The target is alpha-soluble NSF attachment protein from Schistosoma haematobium. The site of interest is a helical surface toward the C-terminal end of the sequence shown, where nonpolar side chains lie among polar and charged ones.

Target sequence: MDENEKKARELIAEAQKKNKKGFFSFGLGSFFTFHFSSDKTDEVISLYEKAGNCFKMAHNWTEAGNAFLEAANLSLSQKSKHDAATHYVNASLVFKKDDPKKSIQCLTKAIEIYTEMGRFTIAAKHHMTIAEICEKDLVDIEQAIRHYEQAADYYKGEESSSSAMKCQLAVAQLASQLGQCDKAANLFEEV

The binder is a 65-residue minibinder with two helices, and it starts without a reliably predicted position on the target.

Starting sequence: PTTKEIVLAIMRALRELLTQLEFVRETSPPGDPAAQRELRRLRRQIARGQRALQRYIRQWRRENA

Folding the sequences together gives this model.
Amino acid sequence: MDENEKKARELIAEAQKKNKKGFFSFGLGSFFTFHFSSDKTDEVISLYEKAGNCFKMAHNWTEAGNAFLEAANLSLSQKSKHDAATHYVNASLVFKKDDPKKSIQCLTKAIEIYTEMGRFTIAAKHHMTIAEICEKDLVDIEQAIRHYEQAADYYKGEESSSSAMKCQLAVAQLASQLGQCDKAANLFEEV
Amino acid sequence: PTTKEIVLAIMRALRELLTQLEFVRETSPPGDPAAQRELRRLRRQIARGQRALQRYIRQWRRENA
């Protein structure tokens, strides 16, 4: 077992113990324990993040993704939206190596958070990433078009014309591949 | 080459130019004179490609009318 993988598993075990310990404390002294348990949750999130980085150094992409996903889910439960979105993106990057569908699921969560925060340019960028995964890794051209279209809409709303144009060209090219020549031609005229 | 092949070639060239534009914007300090010259060059090439694309799209539609 890789030294990085061994360390990652030790960090996971510690995170799980601390998470359970915080839960028991919450049940025994509800008011004060609740206030202090948020500090323990931050520590647990940090342990999962460190474990994810160690798994990444060991090239264990799936376990790295799972650790980052745990950090993301805990951050979301703490209403730390920016941190949660960051962890979902980190999970998606490592999941992309072995599990493109899981990568898309993580990016979808990040997009939901960024959209709620009004961060539409960042949400559009992640839609483009999903579209690229669909196009190249899953060969799901129709899903790729849908995500490129959503990215284009977000970029247009943000007055990012060059990025919107890039997305529209991608949609037109993929539509041509599906034999939808009228759709492709109409999109070219909007460019 | 067919009109469709020309349209697809222009689309590939435009996507590459837009990727280069994005890269220069992301990697350059604000106000760098060399980067600003490159951005202007890329924008001019993109504008030429857009005009060419519009011409060939009109031709493609005429051929398939």

Every structure and binding effect described here is computed, and none is measured. Residues cited with numbers above 100 belong to the target, and the rest to the binder.

## Mutant 1: V7I, L8A, R15M, L53N

If V7I, L8A and R15M are made in helix 1 and L53N in helix 2, the binder is predicted to bind worse than the starting design. Neither docks convincingly, so contacts cannot explain the difference, though giving up two leucines may cost useful nonpolar surface.

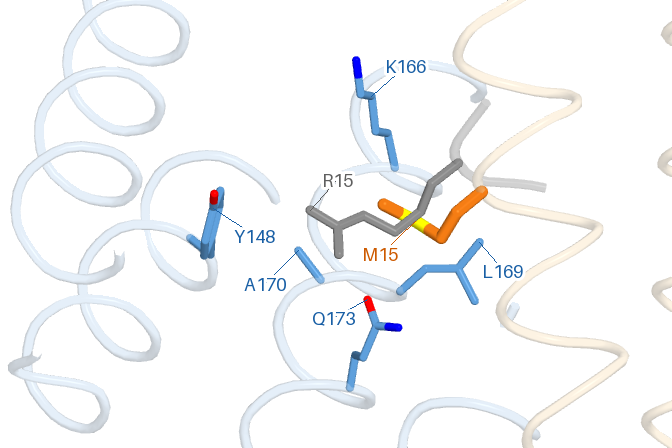
R15M is shown with target Y148, K166, L169, A170 and Q173, with the old side chain gray, the new one orange and target residues blue. These views use one predicted model apiece and draw its polar contacts as dashes; a bond that most other predictions lack is treated as absent in the text.

## Mutant 2: R15K, I46V

The modelled interface after R15K in helix 1 and I46V in helix 2 is plausibly less stable. Both mutations are conservative, keeping a positive charge and a branched hydrocarbon respectively, and the placement remains too uncertain to suggest a cause.

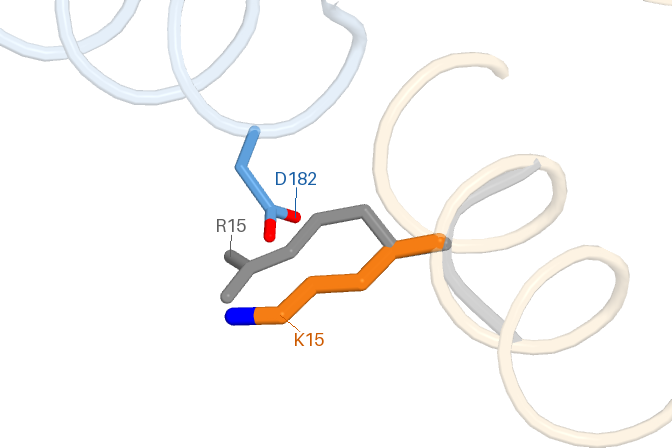
R15K is shown near target D182, with the old binder laid onto the new pose.

## Mutant 3: I57M

All told, the I57M mutant is predicted to bind more weakly. A flexible side chain replaces a beta-branched one in helix 2, but there are no dependable contacts to interpret.

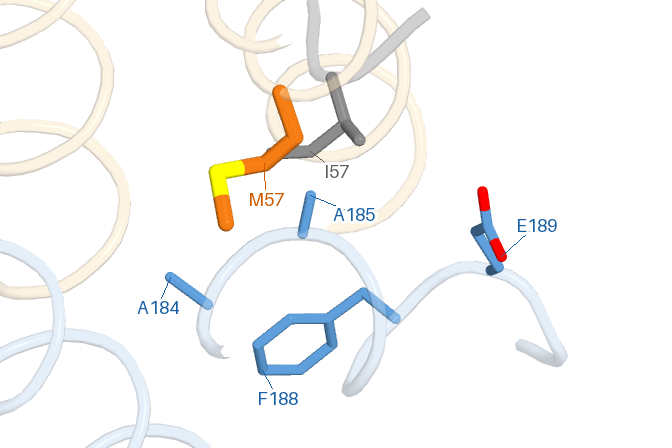
I57M is shown with target A184, A185, F188 and E189.

## Mutant 4: V7I, L18K, Q54N, I57V

With V7I and L18K in helix 1 and Q54N and I57V in helix 2, the binder is expected to bind worse. L18K puts a charge in place of a hydrocarbon, and both helix 2 side chains shorten. Without a settled pose, the loss cannot be traced to any of them.

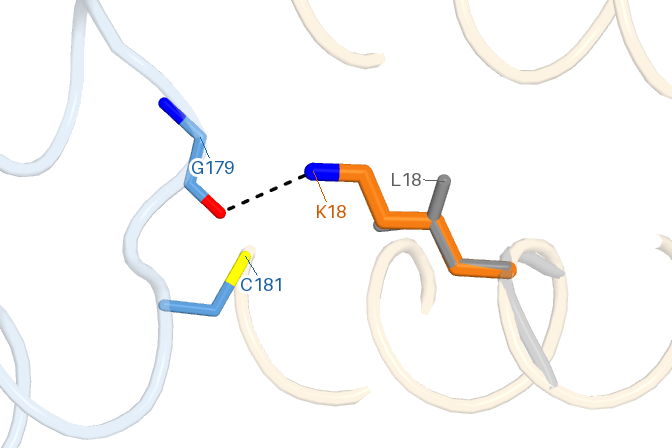
L18K is shown near target G179 and C181, with the old binder superimposed on the new pose.

## Mutant 5: K4L, I57V

After K4L in helix 1 and I57V in helix 2, the computed interface is plausibly as stable as before. This model does give readable contacts: V57 rests against target A185, F188 and E189, while L4 finds no consistent partner. The starting sequence remains the best design so far.

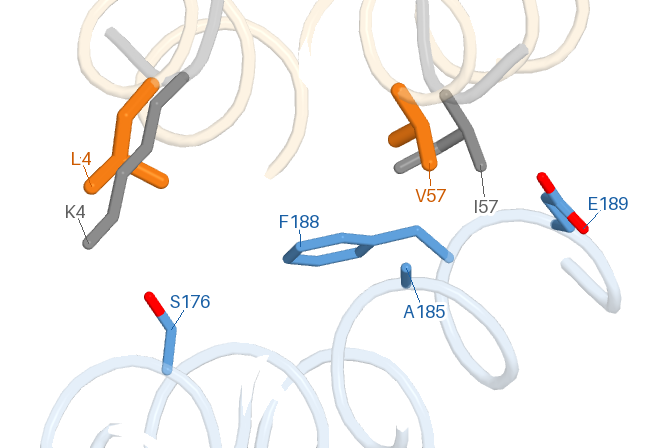
I57V and K4L are shown with target S176, A185, F188 and E189.

## Mutant 6: V7Y, L8H, L18N, W60F

Overall, the mutant with V7Y, L8H, L18N and W60F is predicted to bind more weakly. Three aliphatic residues in helix 1 become more polar, and an aromatic in helix 2 shrinks. That may erode a hydrophobic face, but the docking is too uncertain to tell.

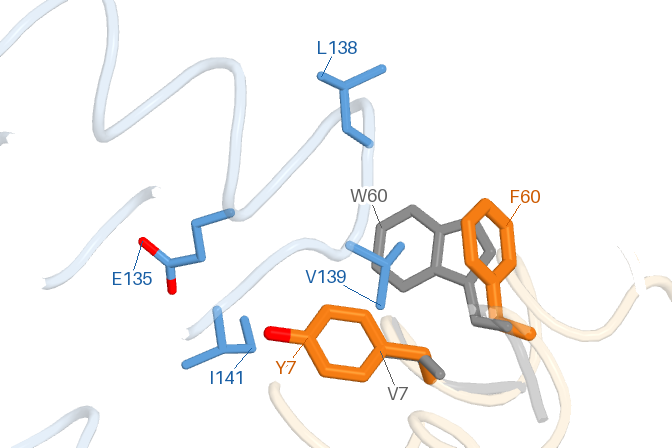
W60F and V7Y are shown with target E135, L138, V139 and I141, with the old binder laid onto the new pose.

## Mutant 7: M11V, R25T

If M11V and R25T are made in helix 1, the binder is predicted to bind better. It now takes a defined position, with V11 nestled against target L169, Q173 and F188, while T25 makes no lasting contact. A compact branched residue plausibly suits this largely nonpolar patch, although the two mutations are not tested apart. Both are carried forward.

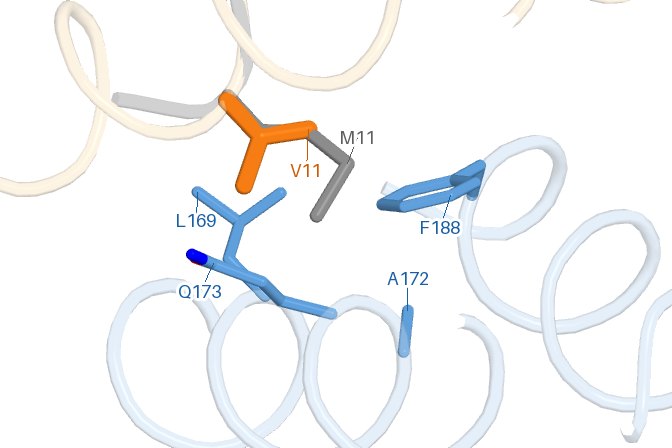
M11V is shown with target L169, A172, Q173 and F188.

## Mutant 8: R61H

The modelled interface after R61H is plausibly far less stable than that of the best design so far. Near the end of helix 2, R61 hydrogen-bonds to target N186 and forms a salt bridge with E189. Histidine, shorter and mostly neutral, probably cannot stand in for it, and the binder loses its defined placement.

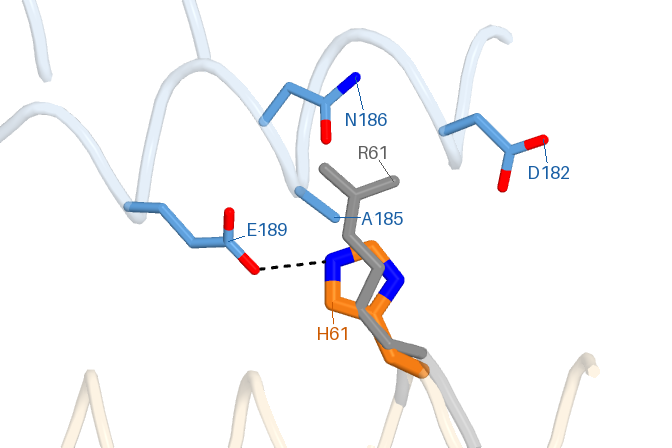
R61H is shown with target D182, A185, N186 and E189.

## Mutant 9: R12I

All told, the R12I mutant is predicted to bind more strongly. Both arginine and isoleucine at this helix 1 position only graze target Q173, so the contacts do not account for the gain. I12 is kept.

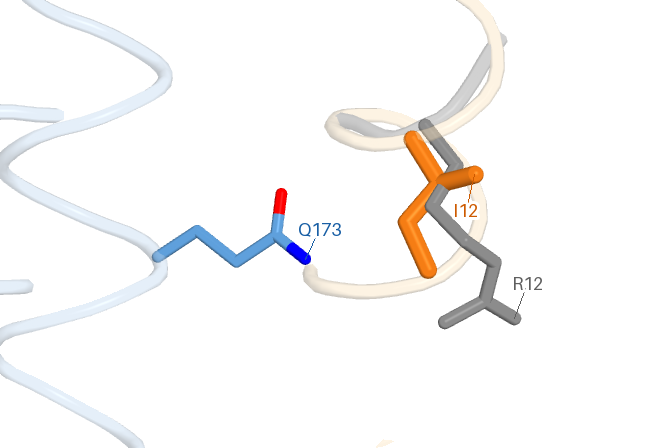
R12I is shown beside target Q173.

## Mutant 10: K4W, Q54Y

With K4W and Q54Y, the binder is expected to bind better. Early in helix 1, K4 merely brushes target S176, whereas W4 hydrogen-bonds to it and lies against S176, C181, A184, A185 and F188. An indole seems well matched here, offering a broad face to small side chains and an NH for hydrogen bonding.

In helix 2, Y54 gives up the glutamine's hydrogen bond to the F188 backbone and only skims E189, while binder I57 gains contact with A185. The contacts point toward W4, but nothing isolates its effect. Both mutations join the best design so far.

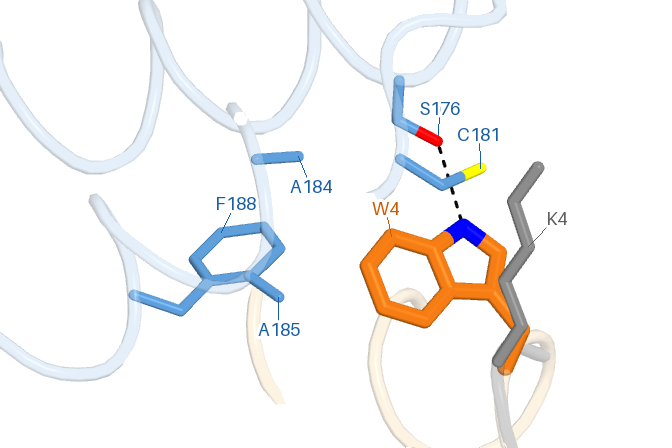
K4W is shown with target S176, C181, A184, A185 and F188.

## Mutant 11: L18V, E26F

After L18V and E26F in helix 1, the computed interface is plausibly much less stable. L18 reaches target S162, M165 and K166, but the shorter valine misses K166. F26 forfeits the glutamate's salt bridge to K125 and finds no regular partner.

Elsewhere, binder E22 gains a hydrogen bond to S163, but T19 loses its bond to K166, V11 parts from Q173, and I57 from A185. The loosening appears widespread, and either mutation could contribute.

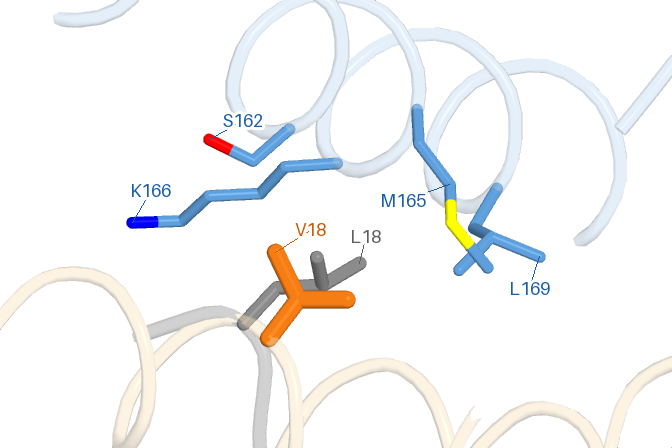
L18V is shown with target S162, M165, K166 and L169.

## Mutant 12: L14W, R15F, E26Q, I57H

Taken together, L14W, R15F, E26Q and I57H give far weaker predicted binding. Beforehand, L14 touches target M165 and L169, R15 lies along L169 and A170 and hydrogen-bonds to Q173, E26 pairs with K125, and I57 covers A185, F188 and E189. The mutant has no trustworthy pose, perhaps because bulk, charge and polarity change across so much of the interface at once.

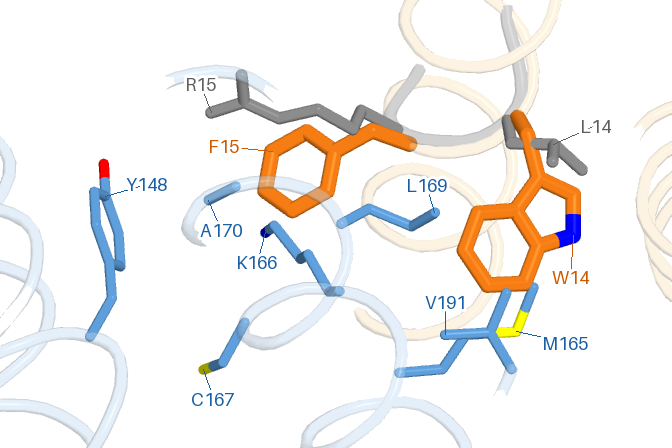
R15F and L14W are shown near target Y148, M165, K166, L169 and A170, with the mutant laid onto the earlier design's pose.

## Mutant 13: E5D, V11I, L18F, R61K

If E5D, V11I, L18F and R61K are made, the binder is predicted to bind better. Position 5 has no steady partner either way. I11 keeps target L169 and Q173 but leaves F188, and F18 trades S162 for L169 while retaining M165 and K166. K61 rests on A185, without the arginine's polar links to N186 and E189.

Binder L8 and I12 now press against Q173, and R15 gains a hydrogen bond to Y148, while W4 and V7 leave F188 and L14 leaves M165. Helix 1 may be settling more favorably around L169 and Q173, though no single mutation can take the credit. All four are carried forward.

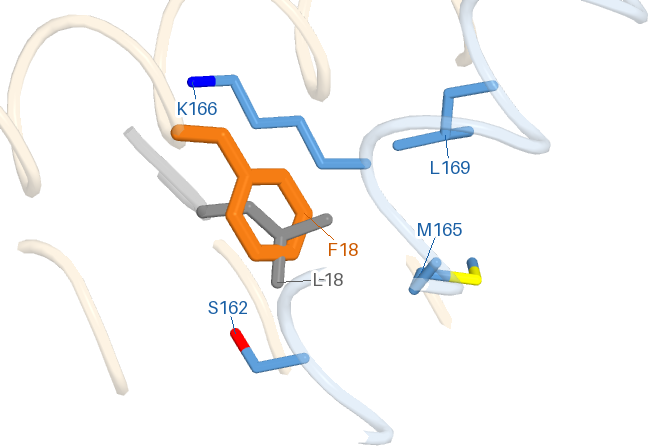
L18F is shown with target S162, M165, K166 and L169.

## Mutant 14: R15M, Q50F

The modelled interface after R15M and Q50F is plausibly less stable. M15 preserves the packing against target L169, A170 and Q173 but lacks the arginine's salt bridge to E135 and hydrogen bonds to Y148 and Q173. Binder I12 also slips off Q173. In helix 2, F50 adds L169 to the existing M165 contact. The lost polar interactions may outweigh that extra packing, although F50 could carry its own cost.

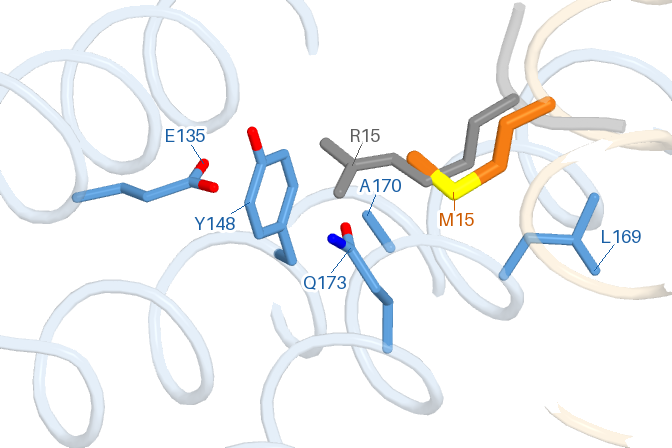
R15M is shown with target E135, Y148, L169, A170 and Q173.

## Mutant 15: E26D

All told, the E26D mutant is predicted to bind about as well as the best design so far, and it is not kept. Neither acid engages the target consistently at this stage. The hydrogen bond from binder R15 to target Y148 disappears, suggesting that it matters little by itself.

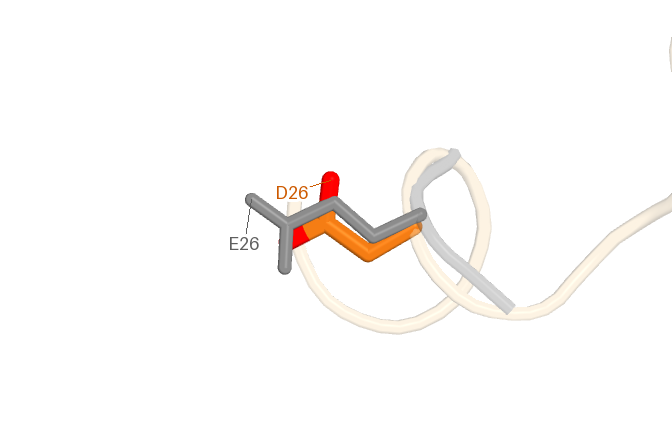
E26D is shown with no target residue close enough to be drawn.

## Mutant 16: L53Y

With L53Y in helix 2, the binder is expected to bind far worse. Y53 keeps the leucine's contact with target F188 and adds a hydrogen bond to the A184 backbone. Binder K61 gains a bond to N186, while R15 loses its bond to Y148. These changes do not explain so large a drop, though crowding by the ring or burial of its hydroxyl might.

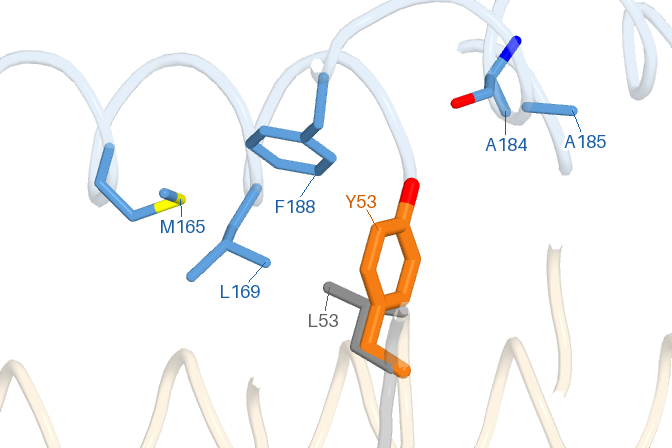
L53Y is shown with target M165, L169, A184, A185 and F188.

## What this target wants from a binder

The best design overall is mutant 13, predicted to bind far better than the start and with a confidently modelled interface. It carries K4W, E5D, M11I, R12I, L18F, R25T, Q54Y and R61K.

Final sequence: PTTWDIVLAIIIALRELFTQLEFVTETSPPGDPAAQRELRRLRRQIARGQRALYRYIRQWKRENA

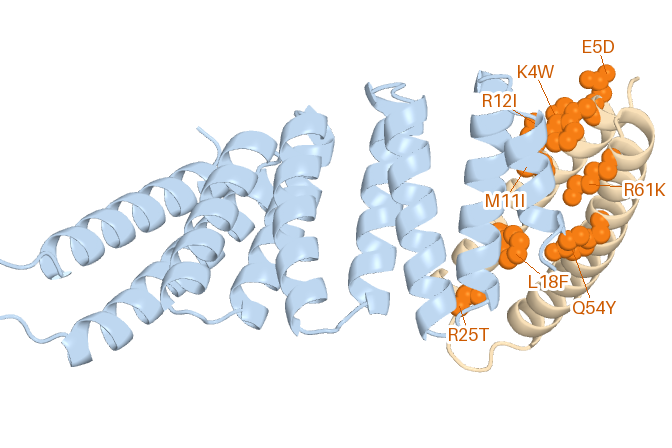
The final complex is shown with the target pale blue, the binder pale orange and side chains that differ from the start as orange spheres.

The predictions favor a largely hydrophobic face spanning both helices. On helix 1, that means tryptophan at 4 against target S176, C181, A184 and A185, aliphatic residues at 8, 11, 12 and 14 around L169 and Q173, and a large nonpolar residue at 18 over M165, K166 and L169. Arginine suits 15, where its stem packs while its tip reaches E135, Y148 and Q173, and binder E22 pairs with K166.

On helix 2, the favored design gathers L53, Y54 and I57 around target F188, places Q50 on M165, and lays W60 across C181, D182 and A185. Position 61 appears to prefer a long, positively charged side chain, with or without a salt bridge.

The predictions argue most directly against tyrosine at 53 and histidine at 61, and against methionine at 57 in the starting design. Shrinking 18 or removing the arginine at 15 also looks unfavorable, although those changes are only seen alongside other mutations.